User: The target is a DUF995 domain-containing protein from Alphaproteobacteria, possibly just one domain of it, and the starting design is a 64-residue minibinder.

Target: MTRIRGISAFAFTFLALTLNNSAFANNSDSGFNQMLGDDLKAVFNKTMMIGEYRAYRDETKTNNYTEFHYEDGSTDYKEGAQSERGVWTIVGPDKICYKYPESKFYKETYCFFVYESEGCFYKYSLQVMGLRGPLNYDYWSSRAVRKGSGKSCAAPVS

Starting binder: MRKFKNEEEREEEMKEFLESFERDLKVLEELAKTSPNKEVLIEMAEDFKKDMEEEYDEYFLRYF

Here is the predicted structure of the unmutated complex.
Amino acid sequence: MTRIRGISAFAFTFLALTLNNSAFANNSDSGFNQMLGDDLKAVFNKTMMIGEYRAYRDETKTNNYTEFHYEDGSTDYKEGAQSERGVWTIVGPDKICYKYPESKFYKETYCFFVYESEGCFYKYSLQVMGLRGPLNYDYWSSRAVRKGSGKSCAAPVS
Amino acid sequence: MRKFKNEEEREEEMKEFLESFERDLKVLEELAKTSPNKEVLIEMAEDFKKDMEEEYDEYFLRYF
Repeated sequence: MTRIRGISAFAFTFLALTLNNSAFANNSDSGFNQMLGDDLKAVFNKTMMIGEYRAYRDETKTNNYTEFHYEDGSTDYKEGAQSERGVWTIVGPDKICYKYPESKFYKETYCFFVYESEGCFYKYSLQVMGLRGPLNYDYWSSRAVRKGSGKSCAAPVS
Repeated sequence: MRKFKNEEEREEEMKEFLESFERDLKVLEELAKTSPNKEVLIEMAEDFKKDMEEEYDEYFLRYF
């Protein structure tokens, strides 16, 4: 239902923050590393991701989710009381894409660029990406850790 | 918001965008040929094409 509208509203709220030119900082200087190709696939394949959306979601009463990625390209997605069977794939060198063909709530195809920082994996939608990386690294849609890694997605502490 | 320094930069970024788009569509189409999830991947490719065409129009054509 609200798959893209909350992100759009947050994007407008963050327009004042876009005056901060740190969005164009060098990826290595930011501590964010883009996941590409086989490395991107390996991060997700046969892995349960324990994640959170940037904002609380009214329809599920949470911002937390899990998604297990099977080698055959299927997923088990859970968010609050919602459970969905999905399909995932790597598109090109730089995108992970999802579709939930039987979902009454998640009707679109959802594609993300993925950046890693200290064991946390940040997903950025196409709308917040420039050709050289995220317009602002704070504009992530969701972030997640691999189950069993012992990592958390707390804001980076320098 | 993306800013273009000049027309040459805009044209280069348009070209890179279109090449990436065409490459990514071919990846999805090839995956669909052999995947146990082929019907879903075909729908994904159709959605991807629509979304990328909208982004191209919004980002490059409207702000030129």

Where do they meet?

Reply: The binder's two helices lie across target strands bearing Val87, Thr89, Val91, Lys95, Cys97 and Lys99, and reach nearby loops and the helical Leu126. All structures and outcomes here are computed rather than measured, with a model scoring each interface. Mutations are always in the binder, and the partners they contact are the target's.

User: What happens with E43Q and D47N? Glu43 rests against the target's Lys99, while Asp47 forms a salt bridge with that lysine and hydrogen bonds with Thr109.

Reply: This variant ranks far lower than the starting design, and the model cannot place it reliably. Both amides remove negative charge beside Lys99, a likely cost, though their effects cannot be separated.

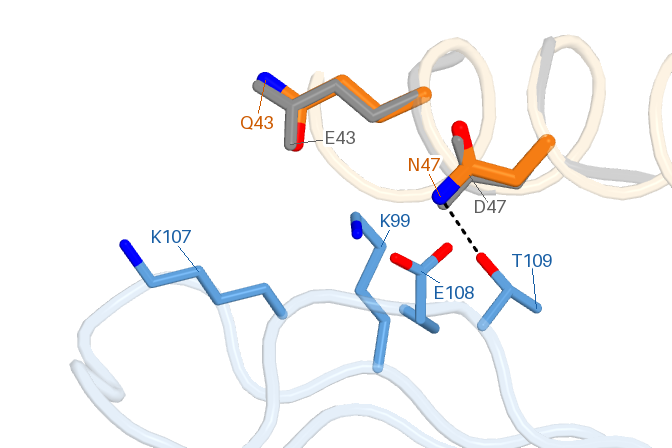
D47N and E43Q near the target's Lys99 and Thr109, with old side chains gray, new ones orange and target residues blue. Here and below, any dashes link polar atoms that lie close in one sampled model; the description keeps to bonds found in a majority of the models.

User: And E13F, D24E, V40L and L41M? Glu13 touches the target's Leu131, Asp24 meets Val91 and pairs with Lys95, Val40 contacts Val87, Lys99 and Pro101, and Leu41 lies on Thr89.

Reply: By the score it is far inferior, with no trustworthy binding arrangement. Larger or longer side chains may crowd the interface, but no single mutation can be blamed.

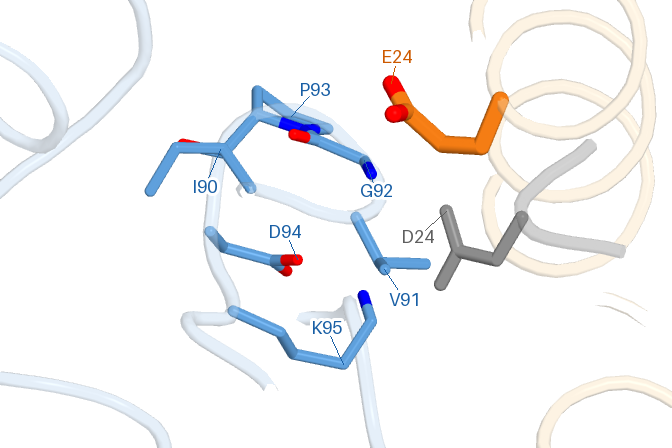
D24E beside the target's Val91, Asp94 and Lys95.

User: What about D47L with F48M? Asp47 holds the target's Lys99 and Thr109, and Phe48 leans on Lys95.

Reply: The prediction is much weaker binding, and the binder's position is uncertain. Leucine's side chain can make neither a salt bridge nor hydrogen bonds, although losing the neighboring ring may also matter.

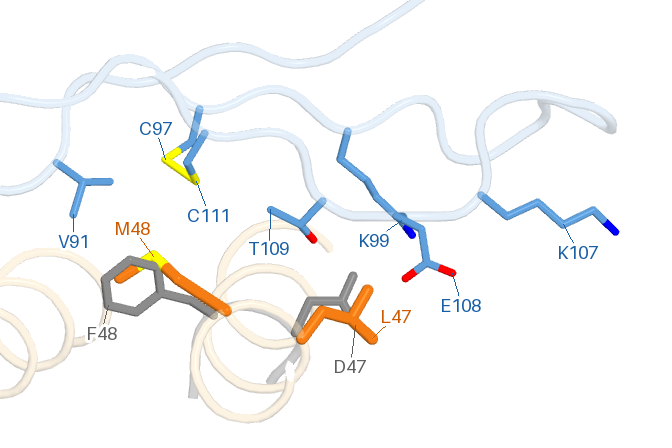
D47L and F48M near the target's Cys97, Lys99 and Thr109.

User: Suppose D47S alone replaces that partner of the target's Lys99 and Thr109.

Reply: It ranks far lower, again without a dependable placement. This isolates position 47. Serine is polar but short and neutral, so the site probably needs aspartate's charge and reach.

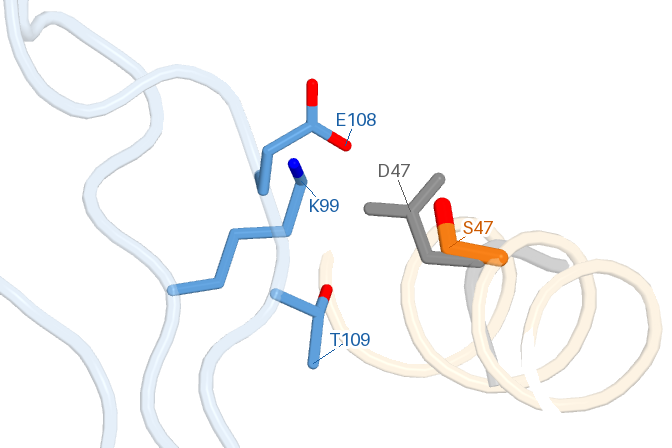
D47S laid onto the earlier design's pose, with the target's Lys99, Glu108 and Thr109.

User: How do E16I, V27S, N37Y and D51E fare? Glu16 pairs with the target's Arg132, Val27 grazes Ile90 through Gly92, Asn37 bonds to Asp72's backbone and touches Val87, and Asp51 skims Thr109.

Reply: The variant ranks higher and becomes the parent sequence, the design that mutations are now made on and compared with. As the binder resettles, Ile16 meets the target's Phe12 and Leu15, Ser27 hydrogen bonds to Gly92's backbone, and Glu51 to Gln127. Tyr37 bonds to Asp72 and covers Gly73, Ser74 and Val87. That broader coverage plausibly helps, but the credit belongs to the set.

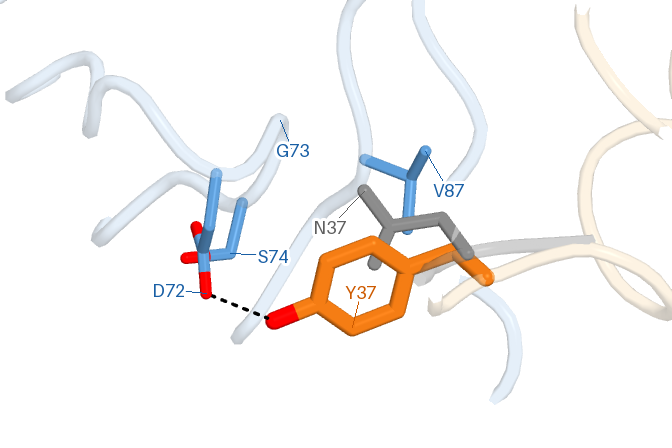
N37Y by the target's Asp72, Gly73, Ser74 and Val87, with the old binder laid onto the new pose.

User: What of S20M and D24N? Ser20 has no lasting partner, while Asp24 touches the target's Val91 and bridges to Lys95, close to the like-charged Asp94.

Reply: Predicted binding is weaker. Met20 finds no partner, and Asn24 keeps only Val91. The binder moves, and its Arg23 and Ser27 lose their hold on the target's Pro93 and Gly92. The salt bridge may be worth more than relief from Asp94, though Met20 could contribute.

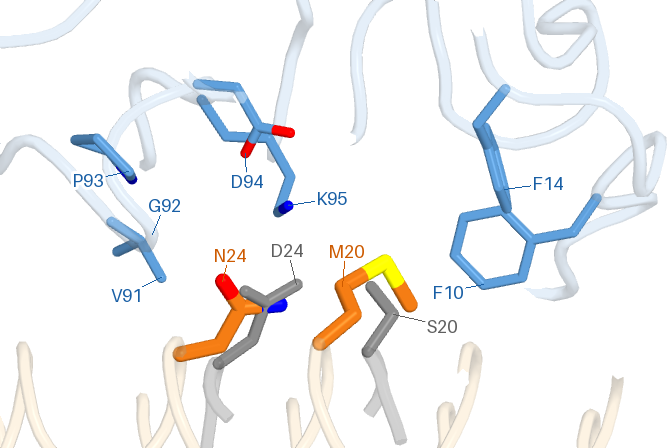
D24N and S20M near the target's Val91, Asp94 and Lys95.

User: Take R2L, E43D, M44L and Y59I. Arg2 and Tyr59 lack stable contacts, Glu43 touches the target's Lys99, and Met44 sits among Thr89, Cys97, Tyr98 and Thr109.

Reply: The ranking is about level, so the parent stays. In a somewhat altered pose, Asp43 still meets Lys99, and Leu44 fills much the same spot. Leu2 brushes the target's Leu131, and Ile59 brushes Gly6 and Ile7. Keeping an acid at 43 and a hydrophobic side chain at 44 probably preserves what matters.

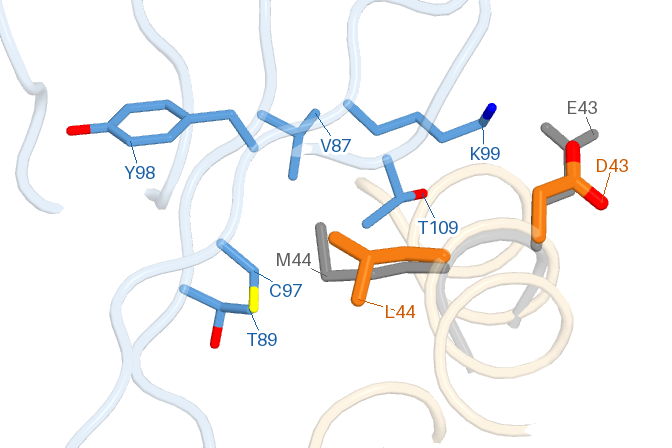
M44L and E43D with the target's Thr89, Cys97, Lys99 and Thr109.

User: What does I16F do, given that Ile16 lies against the target's Phe12 and Leu15?

Reply: It is neither superior nor inferior by the score. The binder adjusts and Phe16 has no consistent partner, suggesting that those contacts add little.

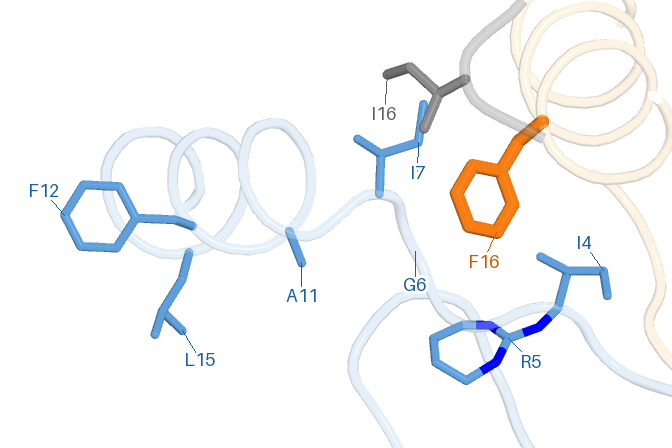
I16F near the target's Ile7, Phe12 and Leu15.

User: And E43P with M44D? Glu43 adjoins the target's Lys99, and Met44 nestles among Thr89, Cys97, Tyr98 and Thr109.

Reply: This ranks much lower. The binder takes a different pose, with neither new residue engaging the target. Proline tends to disrupt helices, and aspartate is costly to bury, so either could be responsible.

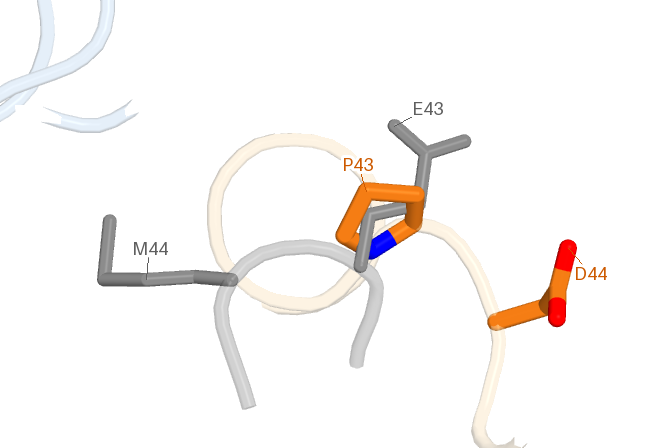
M44D and E43P, with the old binder laid onto the new pose and no target residue close enough to draw.

User: Consider M1G, E13L, D57K and E58K. Glu13 now grazes the target's Phe12, and the others have no regular partners.

Reply: Predicted binding is essentially unchanged. With some repositioning, Leu13 reaches the target's Leu131, while the other three remain unengaged. Reversing two charges is probably tolerated because they lie outside the contact surface.

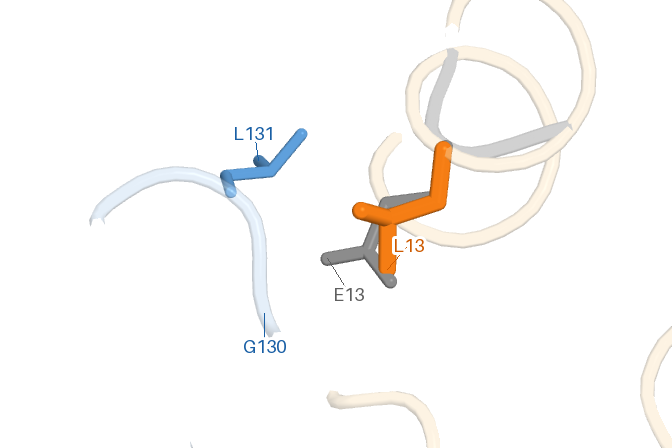
E13L by the target's Gly130 and Leu131, with the old binder laid onto the new pose.

User: How about S20N and V40T? Ser20 is unengaged, and Val40 contacts the target's Val87, Lys99 and Pro101.

Reply: The pair is superior by the score and is carried forward. Asn20 has no steady partner, and Thr40 keeps the same three. The binder shifts, bringing its Leu41 against the target's Val87 and its Glu51 against Leu126. Threonine retains valine's branched shape while adding a hydroxyl, which may suit this partly polar spot, but neither mutation is tested alone.

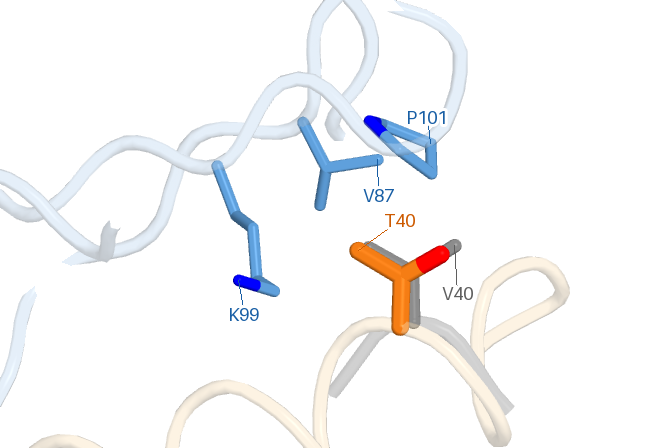
V40T among the target's Val87, Lys99 and Pro101.

User: What about E19K, where Glu19 makes no persistent target contact?

Reply: It ranks about the same and is not kept. Lys19 also stays clear of the target, which likely explains why the charge matters little.

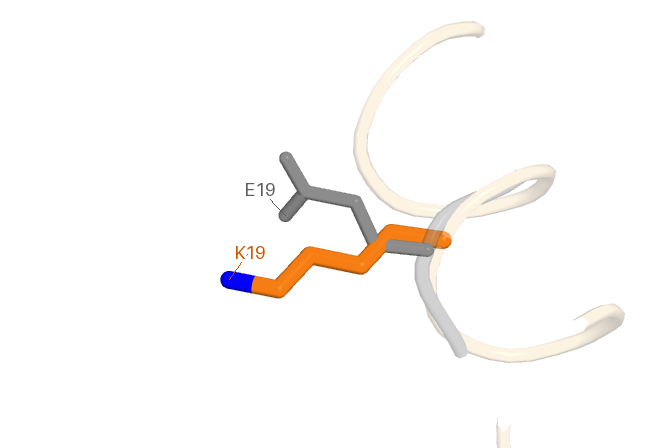
E19K, with no target residue close enough to draw.

User: Now take R2V, D24H, Y37F and E55N. Arg2 bonds to the backbone of the target's Met129, Asp24 meets Val91 and Lys95, Tyr37 bonds to Asp72 and covers its surroundings, and Glu55 skims Gln127.

Reply: The variant is predicted to bind much more weakly. Val2 and Asn55 have no partners, and Phe37 keeps the packing without the hydrogen bond. His24 hydrogen bonds to Gly92 and Lys95, but the salt bridge is gone. The binder also moves, its Arg23 leaving the target's Pro93. Several polar losses may add up.

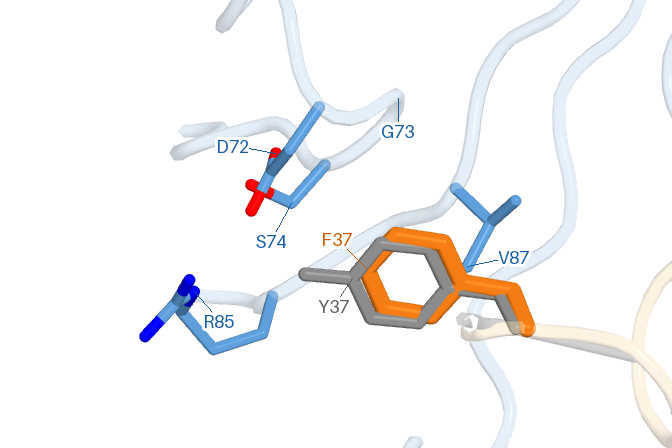
Y37F beside the target's Asp72, Gly73, Ser74 and Val87.

User: And E55L alone, replacing the glutamate that skims the target's Gln127?

Reply: It is predicted to bind more tightly, making it the new parent sequence. Leu55 lies against Leu126 and Gln127. The binder's Phe48 trades Val91 for Leu126, and its Tyr59 gains a hydrogen bond to Gln127's backbone. A nonpolar side chain probably covers the target's leucine better than a charged one can.

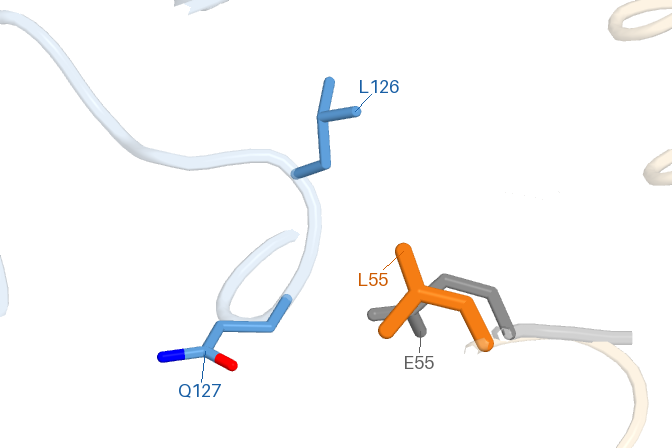
E55L with the target's Leu126 and Gln127.

User: What comes of R2Y, L31A, Y37P and A45R? Arg2 bonds to the target's Met129, Leu31 brushes Thr89 and Ile90, Tyr37 spans Asp72, Gly73, Ser74 and Val87, and Ala45 has no partner.

Reply: The result is far inferior by the score. The binder is displaced, and none of the new residues holds a contact. Losing tyrosine's broad footprint is a plausible cause, though the other mutations may share responsibility.

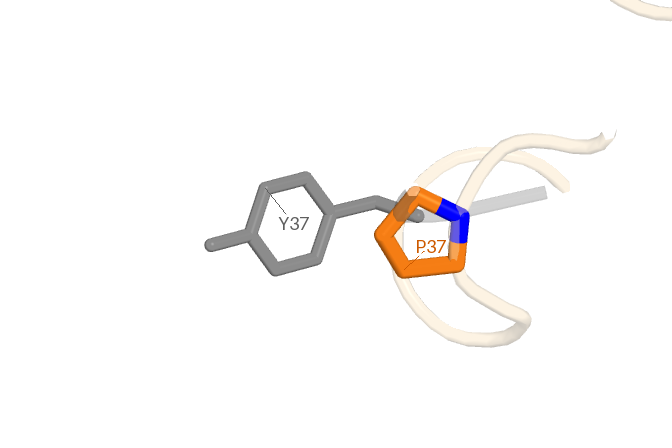
Y37P, with the old binder laid onto the new pose and no target residue close enough to draw.

User: What if K15E accompanies E19K? Neither original residue engages the target.

Reply: The ranking hardly moves. Both replacements remain out of contact, and the swap preserves net charge, so the target presumably sees little difference.

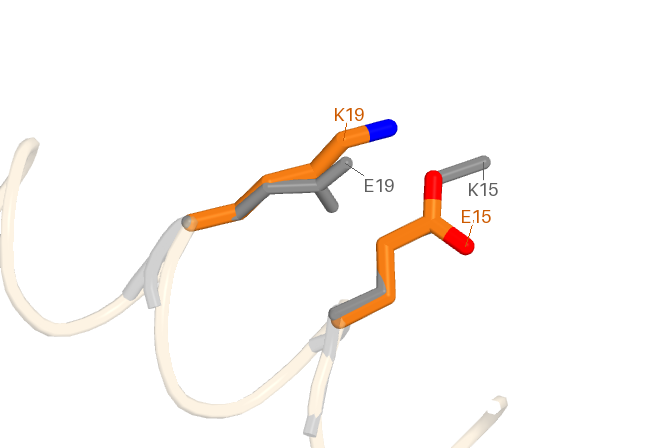
K15E and E19K, with no target residue close enough to draw.

User: And E19K by itself on this parent, where Glu19 still has no partner?

Reply: It ranks on a par with the parent. Lys19 contacts nothing steadily. The binder's Ser27 loses its bond to the target's Gly92, and its Leu41 leaves Thr89, apparently at little cost.

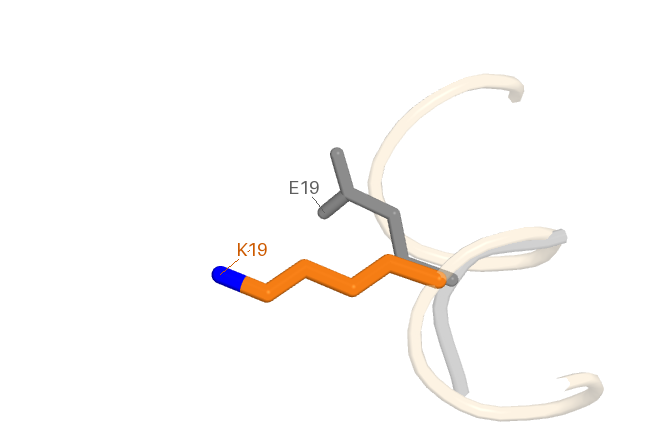
E19K, with no target residue near enough to show.

User: How do R23N and M44R turn out? Arg23 rests on the target's Pro93 near the like-charged Lys95, and Met44 contacts Thr89, Cys97, Tyr98, Lys99 and Thr109.

Reply: They rank far lower, leaving no credible docked structure. Arginine at 44 would put positive charge into a snug site beside Lys99, a likely problem, though R23N may also cost contact with Pro93.

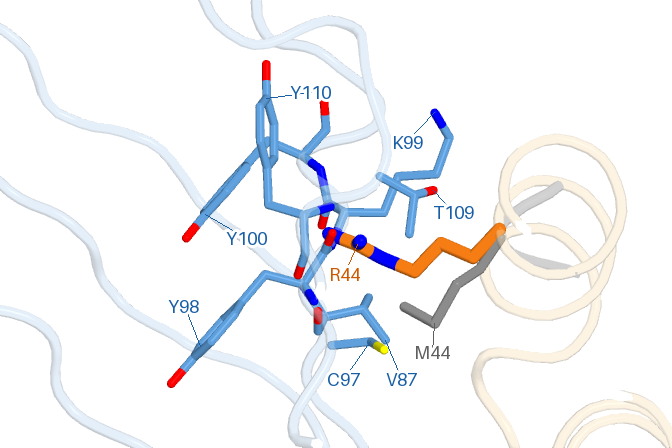
M44R laid onto the earlier design's pose, near the target's Cys97, Tyr98, Lys99 and Thr109.

User: What about F48Y? Phe48 lies against the target's Lys95 and Leu126.

Reply: Predicted binding stays about the same, and the parent is retained. Tyr48 keeps both partners and adds Cys111, while the binder's Ser27 loses its bond to Gly92. The shared ring probably does most of the work.

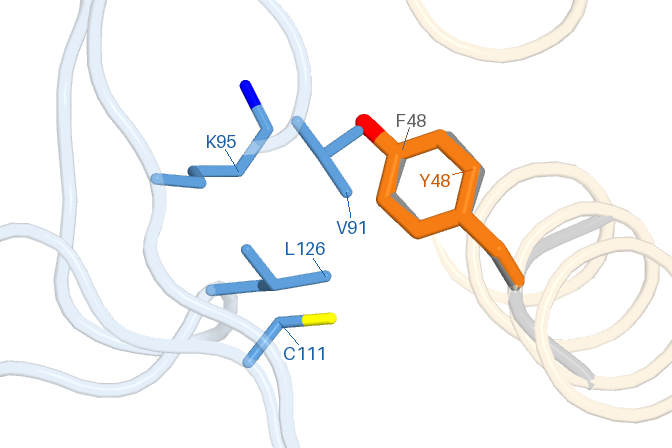
F48Y with the target's Val91, Lys95, Cys111 and Leu126.

User: Which design is best overall?

Reply: The one carrying E16I, S20N, V27S, N37Y, V40T, D51E and E55L. It ranks far higher than the start and has a confidently predicted interface.

Final binder: MRKFKNEEEREEEMKIFLENFERDLKSLEELAKTSPYKETLIEMAEDFKKEMEELYDEYFLRYF

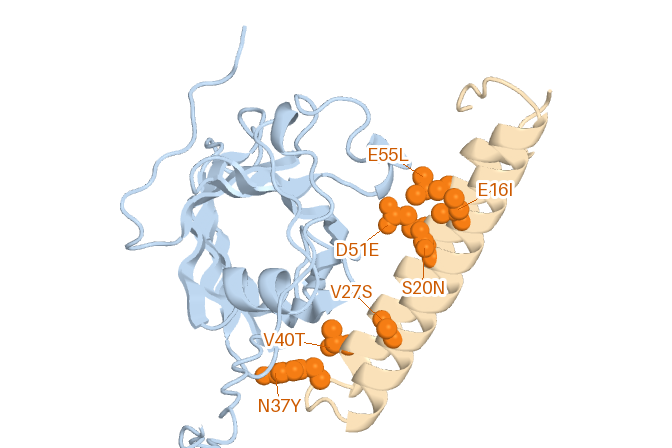
The final complex, with the target pale blue, the binder pale orange and side chains that differ from the start as orange spheres.

User: What does this target want from a binder?

Reply: The predictions favor acids facing the target's lysines. The clearest case is the binder's Asp47, against Lys99 and Thr109. Its Asp24, opposite Lys95, and an acid at 43, beside Lys99, also appear useful, although they change only alongside other mutations.

Around those charges, the predictions favor methionine or leucine at binder position 44, an aromatic ring at 48, and leucine at 55 against the target's Leu126. With less direct support, they favor tyrosine at 37 by the target's Asp72 and a compact threonine at 40. Binder positions 15, 19, 57 and 58 seem tolerant of charge changes.

The changes to avoid, by these predictions, are neutralizing the acids, placing a charge at 44, and introducing proline at 37 or 43, though only the loss of Asp47 is shown to hurt on its own.